The target is an ACT domain-containing protein from Caloramator, and its sequence here may cover just one domain: MSKTLNVSLIPSIDPFIRIVSVLRKKGFDIESVDFKEIDSQKGSLKIKINENMNLGLYEAMLQVKKVVGVYEIKISEEEC

The site combines a helical surface, where lysines lie among hydrophobic side chains, with a neighbouring strand. The binder is an antibody Fv, numbered sequentially along each of its heavy and light chains.

Starting design: VH: EVKLEESGGGLVQPGGSMKLSCAASGFNFSDYDMDWVRQSPEKGLEWVAEIQDEFFDYAIHYAESVKGRFTVSRDDSKSSVYLQMNSLRAEDTGIYYCSGIGGRYWGQGTLVTVSA VL: QVVLTQSPGIMSASPGEKVTITCSASSSVSYMYWFQQKPGTSPKLWIYSTSNLASGVPARFRGSGSGTSYSLTISRMEAEDAATYYCQQSFIYPMTFGGGTKLEIK

Computed backbone of the complex, before any changes:
Amino acid sequence: MSKTLNVSLIPSIDPFIRIVSVLRKKGFDIESVDFKEIDSQKGSLKIKINENMNLGLYEAMLQVKKVVGVYEIKISEEEC
Amino acid sequence: EVKLEESGGGLVQPGGSMKLSCAASGFNFSDYDMDWVRQSPEKGLEWVAEIQDEFFDYAIHYAESVKGRFTVSRDDSKSSVYLQMNSLRAEDTGIYYCSGIGGRYWGQGTLVTVSA
Amino acid sequence: QVVLTQSPGIMSASPGEKVTITCSASSSVSYMYWFQQKPGTSPKLWIYSTSNLASGVPARFRGSGSGTSYSLTISRMEAEDAATYYCQQSFIYPMTFGGGTKLEIK
């Protein structure tokens, strides 16, 4: 069962790049990233993370919430 | 096993100063923010200060009630976070906790009593 | 500053009873955290990101809400659930806690 960070952000390259950068730098195993502009004021970023004993979605959320331009984060399991 | 251990609390007179320490172990300290949270019967839980990790340039934030009087700092080489408290007031009395990994871990707390 | 108002401040529930604790924010927040605290102990993370149970939290607990209105629900009260519950928002500085809800067993 795959677990996903669902991030609401401003539709700009800057927060997207910083999110990927912090997760890469801190050793998260990113499976996939899907960024979409919803409208002129909203972006949607879905990040699937391969969890291990040390680095899971909660730890990833802690990093992502600090990025300027992020205004909502939800953690979900992918529906089968 | 993650451990957080506060120290440095005690009795102090109004206007005095005190420095709290929190020693951390069991996780990669430099990758995480560290927070100070206090608790009193009158106010319940009250966030005091946060110092972010190196990736976020050690950004610091304070509660308005302590800004200008308290200074948070960290030493990643010692896995420790500190709270320097100056110009203490009776309303600063409470149990002071350090908290890590988004509130997943808390120390046991150290009591600070500000009383004449 | 976002003020979090919890309701009720104190409540009692019988074993097996459904319990709902609310947390109202003075302005919209992205999500809510919940902490459980028993006397003489440190707070414990109970629910994070509005609806996710922390490790070891029984499945009878549920978190929900959005915007300014959030809740913690226990589907069936058990004696060990007697505690004080705090909501917290941590997305907008300064971080703030609710005043707490003391839940007692009848």

All structures and outcomes here are computed, not measured. At the start, heavy-chain aspartates pair with target Lys26 and Lys66, heavy Phe55 and Phe56 cover target Val22, and both chains meet target Tyr58. Each variant adds one mutation to the incumbent, the best design so far, and is carried forward only if it improves on it.

Could tryptophan in place of heavy Asp31 give the binder a tighter hold?

Prediction: No, a looser hold. This CDR-H1 aspartate rests against target Lys26 and makes backbone hydrogen bonds with it and target Gln63. Tryptophan keeps only the lysine contacts. Heavy Phe55 also leaves target Ser21 and gains a backbone bond with target Arg18. Losing negative charge beside a lysine may be the main cost.

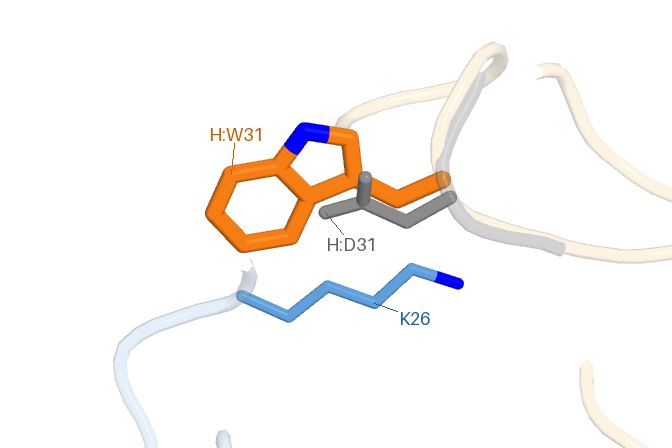
Tryptophan (orange) in place of heavy Asp31 (gray), with target Lys26 (blue). Each close-up shows one of several predicted models, with close polar atoms joined by dashes; the text follows the consensus of the predictions, so the two can differ.

Does proline in place of heavy Ile101 help, hurt or make no difference?

Prediction: It is neutral. Either side chain at this CDR-H3 position only grazes target Tyr58 and Leu62, so there seems little to lose.

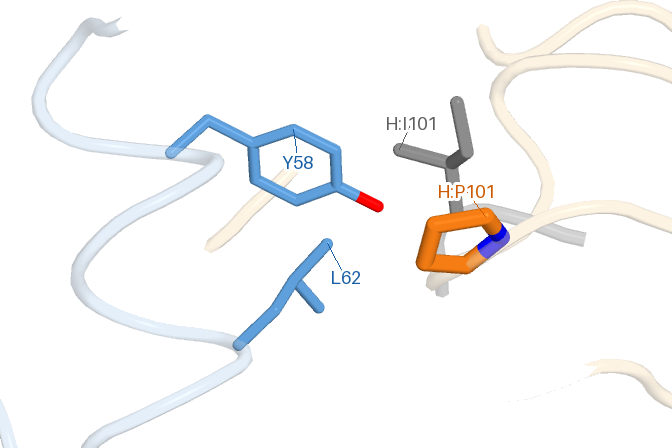
Proline in place of heavy Ile101, with target Tyr58 and Leu62.

Before it goes on an order sheet, does glutamine in place of heavy Asp31 hurt binding?

Prediction: Yes, binding suffers. Like tryptophan, glutamine stays against target Lys26 but loses the backbone bond with target Gln63. Since such different neutral residues both fall short, bulk alone is an unlikely cause, and aspartate's charge or short reach probably matters.

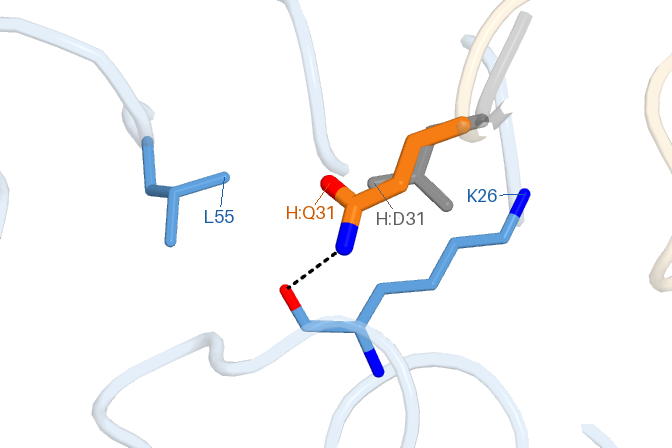
Glutamine in place of heavy Asp31, with target Lys26 and Leu55.

Would tyrosine in place of light Ser30 compromise the hold?

Prediction: Yes, it likely would. This CDR-L1 serine hydrogen-bonds to the backbone of target Tyr71, whereas the new ring lies against target Tyr71 and Glu72 without that bond. An exposed strand backbone may be better served by a small polar partner.

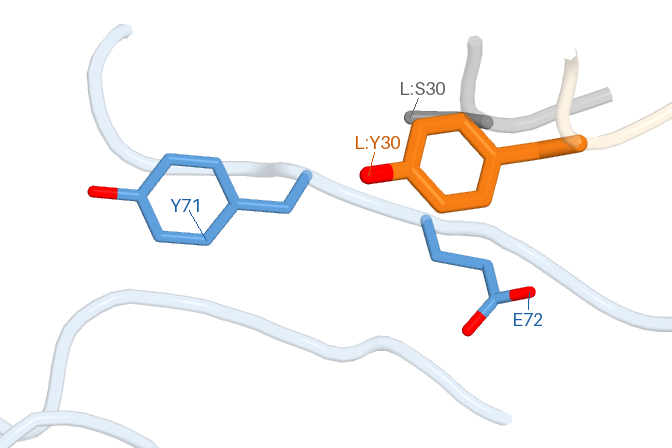
Tyrosine in place of light Ser30, with target Tyr71 and Glu72.

Would a variant with tryptophan in place of heavy Ile101 outcompete the incumbent?

Prediction: Plausibly not; they look evenly matched. Where isoleucine hardly engages, tryptophan reaches target Glu59 and makes a backbone hydrogen bond with target Tyr58. However, heavy Asp31 loses its bond with target Gln63, and the changes may cancel.

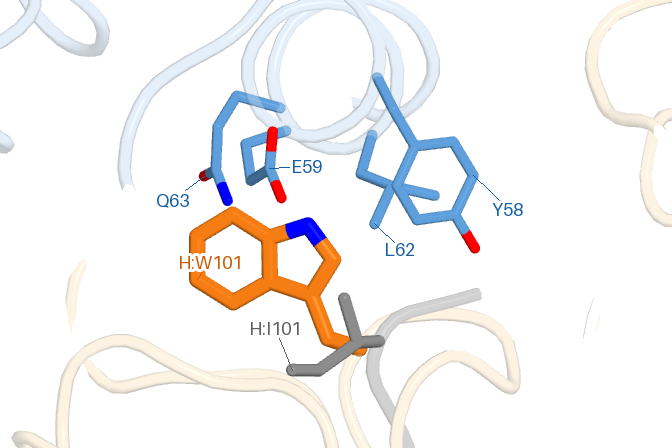
Tryptophan in place of heavy Ile101, with target Tyr58, Glu59, Leu62 and Gln63.

Could phenylalanine in place of light Tyr31 tighten the hold?

Prediction: No, the hold stays similar. Without its hydroxyl, this CDR-L1 ring goes from resting on target Ile73 to skimming it and target Lys65. Light Tyr33 also slips off target Met61, suggesting that neither packing contact is decisive.

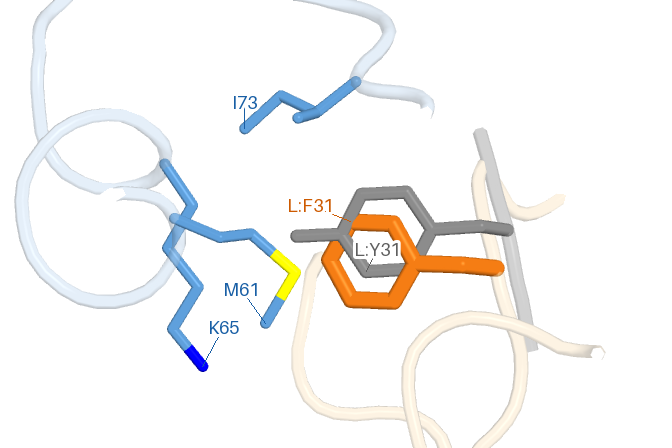
Phenylalanine in place of light Tyr31, with target Met61, Lys65 and Ile73.

How does phenylalanine in place of heavy Asp53 rate: helpful, harmful or neutral?

Prediction: It hurts badly. This CDR-H2 aspartate forms salt bridges with target Lys26 and Lys66. The variant cannot be placed reliably on the target, so its contacts are unknown, but an uncharged ring cannot replace that charge pairing.

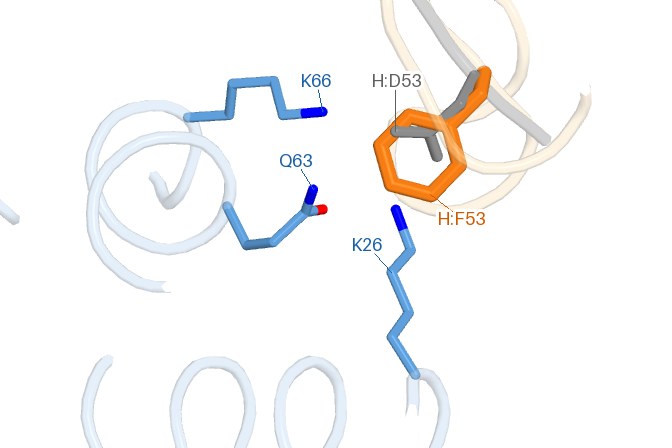
Phenylalanine in place of heavy Asp53, laid onto the earlier design's pose, with target Lys26, Gln63 and Lys66.

Is there a binding penalty for threonine in place of heavy Ile101?

Prediction: No, it is essentially neutral. Threonine brushes target Tyr58 and Leu62 as lightly as isoleucine does. With rigid, bulky and polar replacements all tolerated, this side chain appears to contribute little.

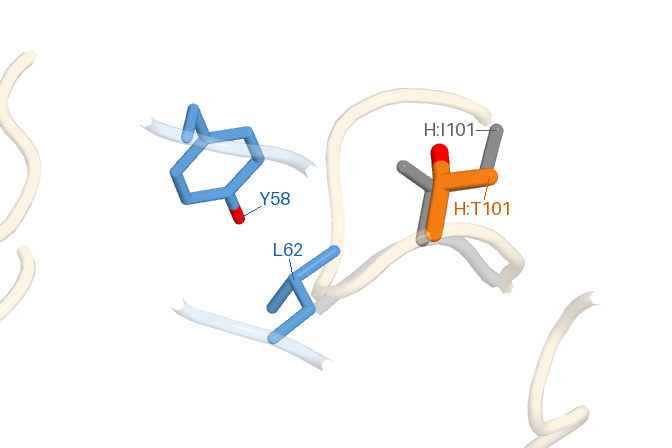
Threonine in place of heavy Ile101, with target Tyr58 and Leu62.

Is alanine in place of heavy Gly102 likely to weaken the hold?

Prediction: Yes, probably. Alanine preserves this CDR-H3 position's backbone hydrogen bond with target Tyr58 and adds contact with target Leu62. Light Ser30 gains a bond to the backbone of target Ile73, but light Phe91 leaves target Lys65. Even a methyl group may shift how the Fv sits.

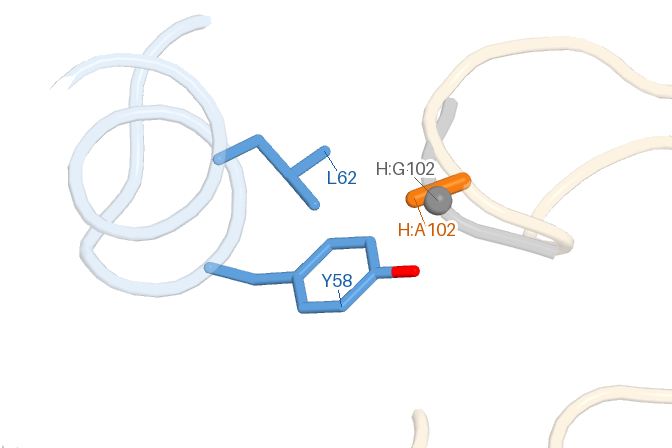
Alanine in place of heavy Gly102, with target Tyr58 and Leu62.

Would glutamate in place of heavy Gln52 let the variant beat the incumbent?

Prediction: No, it would plausibly lose. Both residues lie against target Lys66 from CDR-H2, but glutamate forms no salt bridge, and light Phe91 loses contact with target Lys65. A charge that sheds water without finding a partner may be a liability.

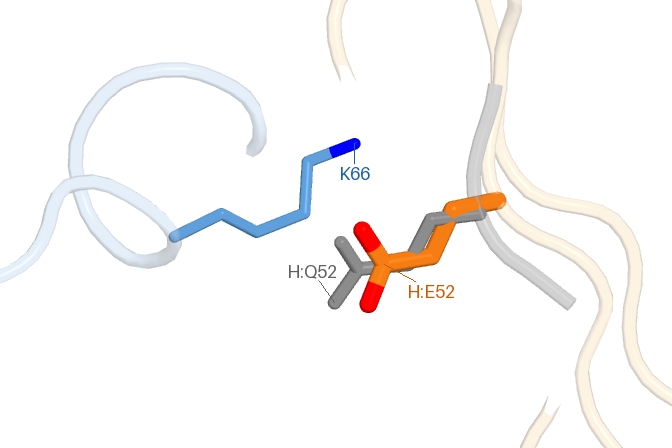
Glutamate in place of heavy Gln52, with target Lys66.

Could aspartate in place of heavy Gln52 strengthen the grip?

Prediction: No, the grip is much the same. The shorter acid keeps the contact with target Lys66 and adds a salt bridge. Heavy Glu50 also pairs with that lysine, while heavy Asp53 lets go of it. Heavy Tyr32 reaches target Glu59 and heavy Phe55 bonds with target Arg18, yet nothing is gained overall, perhaps because the acids compete for one charge.

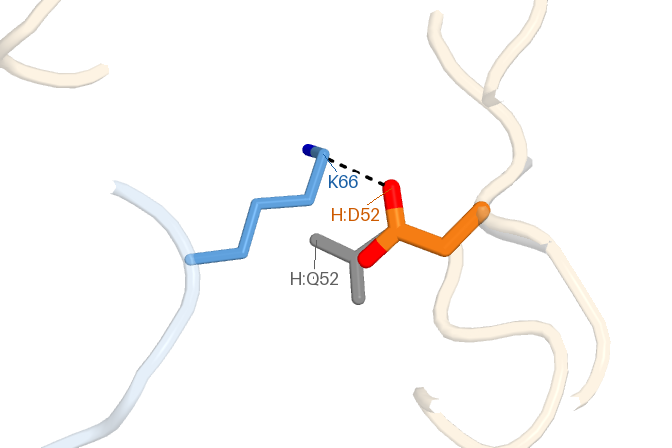
Aspartate in place of heavy Gln52, with target Lys66.

Is asparagine in place of heavy Asp53 helpful, harmful or neutral?

Prediction: Very harmful. Asparagine has nearly the shape of aspartate but lacks the charge that pairs with target Lys26 and Lys66, and no dependable bound arrangement emerges. This points to charge as the essential feature.

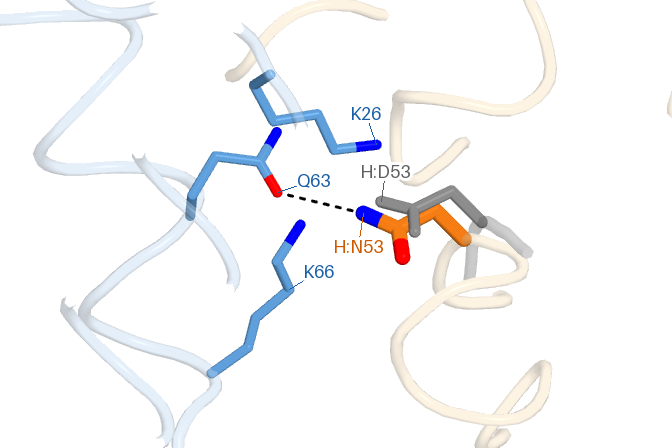
Asparagine in place of heavy Asp53, with target Lys26, Gln63 and Lys66.

Before anyone orders methionine in place of heavy Gly102, does it hurt binding?

Prediction: Yes, binding weakens. Methionine meets target Leu62 but gives up the backbone bond with target Tyr58. Alanine keeps that bond and still does worse, so the common problem may be crowding or the loss of glycine's backbone freedom.

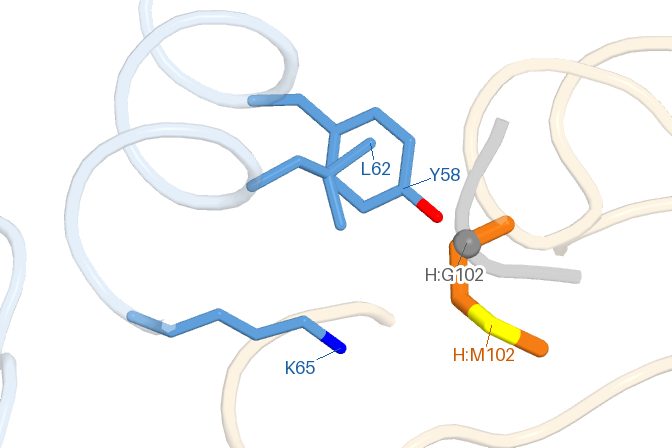
Methionine in place of heavy Gly102, with target Tyr58, Leu62 and Lys65.

Would glutamine in place of heavy Asp53 undermine the hold?

Prediction: Yes, and severely. The longer amide cannot form aspartate's salt bridges with target Lys26 and Lys66, and the modelled complex is too uncertain to interpret. Every uncharged replacement tried here suggests the same need for an acid.

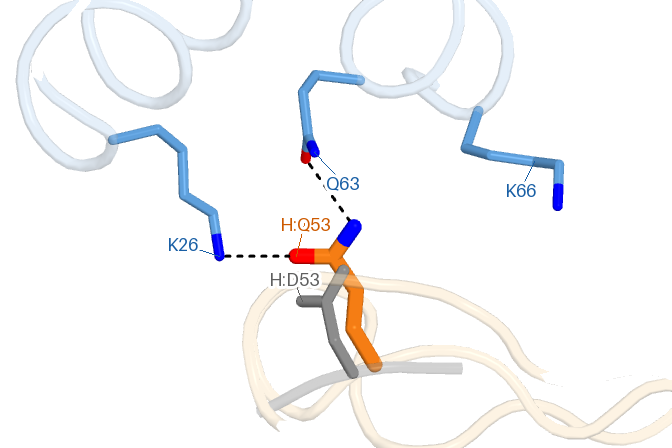
Glutamine in place of heavy Asp53, with target Lys26, Gln63 and Lys66.

With histidine in place of heavy Phe55, would the variant outcompete the incumbent?

Prediction: No, it would plausibly lose by a wide margin. This CDR-H2 phenylalanine spreads across target Ser21, Val22, Lys25 and Lys26. Histidine retains only the last, adding a backbone bond with target Arg18, while heavy Asp31 loses its bond with target Gln63. A smaller, more polar ring probably covers the valine and the lysines' hydrocarbon stems poorly.

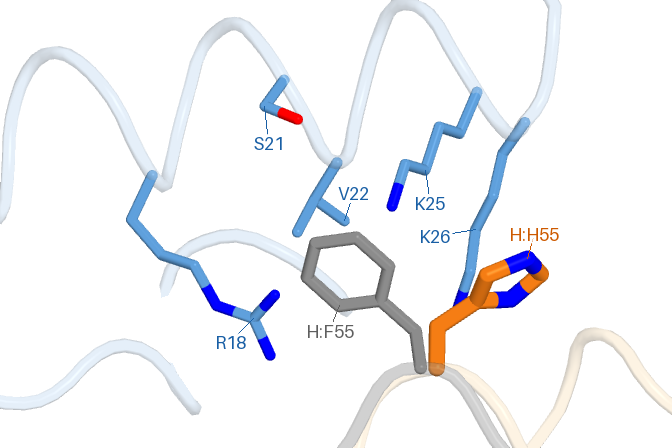
Histidine in place of heavy Phe55, with target Arg18, Ser21, Val22, Lys25 and Lys26.

Could asparagine in place of light Tyr48 give a tighter hold?

Prediction: Yes, a tighter hold, and this variant becomes the incumbent. The framework position still touches target Tyr58, which now meets light Ser49 and Asn52 instead of heavy Gly102 and Arg104. Light Ser30 gains a bond to the backbone of target Ile73, while heavy Asp31 loses its bond with target Gln63. The smaller residue may let the target settle toward the light chain.

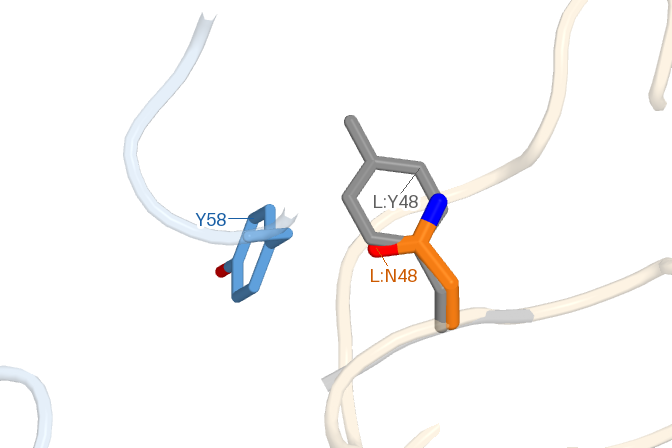
Asparagine in place of light Tyr48, with target Tyr58 and the old binder laid onto the new pose.

Does methionine in place of light Tyr33 help, hurt or change nothing?

Prediction: It helps, and joins light Asn48 in the new incumbent. By this stage the CDR-L1 tyrosine only skims target Leu62, whereas methionine fits against target Tyr58. Heavy Asp31 and Gly102 recover their backbone bonds, and light Tyr31 rests on target Ile73, though light Ser49 and Asn52 leave target Tyr58. A flexible hydrophobic side chain may accommodate the target's ring while letting both chains engage.

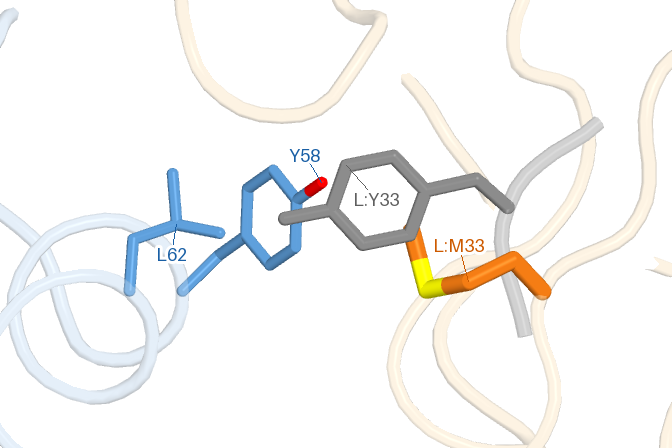
Methionine in place of light Tyr33, with target Tyr58 and Leu62.

Does putting tyrosine back in place of light Asn48 hurt binding?

Prediction: No, it is essentially neutral, so the incumbent stays. Both residues contact target Tyr58, and tyrosine also reaches target Ile75. Heavy Arg104 returns to target Tyr58, light Ser49 bonds to the backbone of target Ile75, and light Asn52 bonds to target Lys3, while light Ser30 loses packing against target Ile73. Asparagine's earlier advantage apparently fades once light Met33 is present.

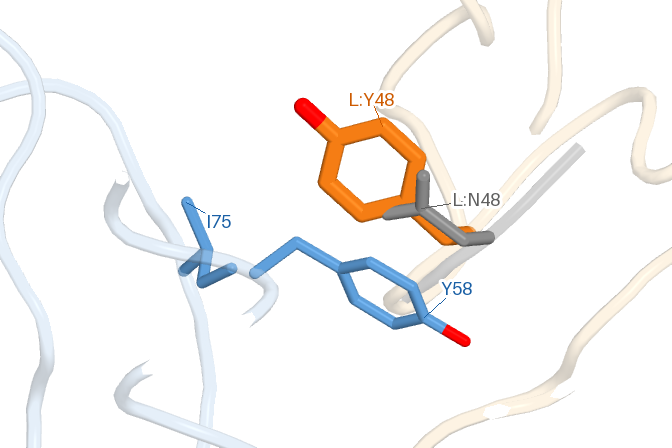
Tyrosine in place of light Asn48, with target Tyr58 and Ile75.

The best design overall carries asparagine in place of light Tyr48 and methionine in place of light Tyr33. It is predicted to be far better than the start, with a confidently modelled interface.

Final design: VH: EVKLEESGGGLVQPGGSMKLSCAASGFNFSDYDMDWVRQSPEKGLEWVAEIQDEFFDYAIHYAESVKGRFTVSRDDSKSSVYLQMNSLRAEDTGIYYCSGIGGRYWGQGTLVTVSA VL: QVVLTQSPGIMSASPGEKVTITCSASSSVSYMMWFQQKPGTSPKLWINSTSNLASGVPARFRGSGSGTSYSLTISRMEAEDAATYYCQQSFIYPMTFGGGTKLEIK

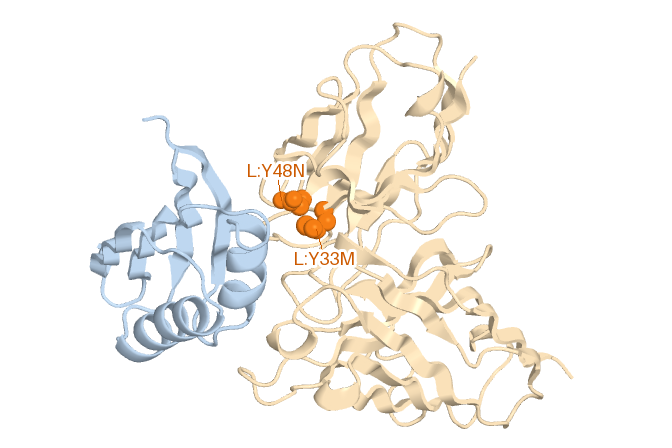
The whole final complex, with the target pale blue, the binder pale orange, and the changed side chains, light Met33 and Asn48, as orange spheres.

Against this target, the predictions most strongly favor an acid at heavy 53, pairing with target Lys26 and Lys66, and a hydrophobic ring at heavy 55, over target Val22. They also favor aspartate at heavy 31, glycine at heavy 102, and a small hydrogen-bonding residue at light 30 beside the target strand. Heavy Asp33, heavy Phe56 and light Phe91 contact target Lys65 or Lys66, but their importance is untested.

The predicted gains lie around target Tyr58, where flexible, hydrophobic methionine suits light 33 and, with it present, either asparagine or tyrosine serves at light 48. Heavy 101 accepts varied side chains without benefit. The changes to avoid are neutralizing heavy Asp31 or Asp53, enlarging heavy Gly102, and placing histidine at heavy 55, glutamate at heavy 52 or tyrosine at light 30.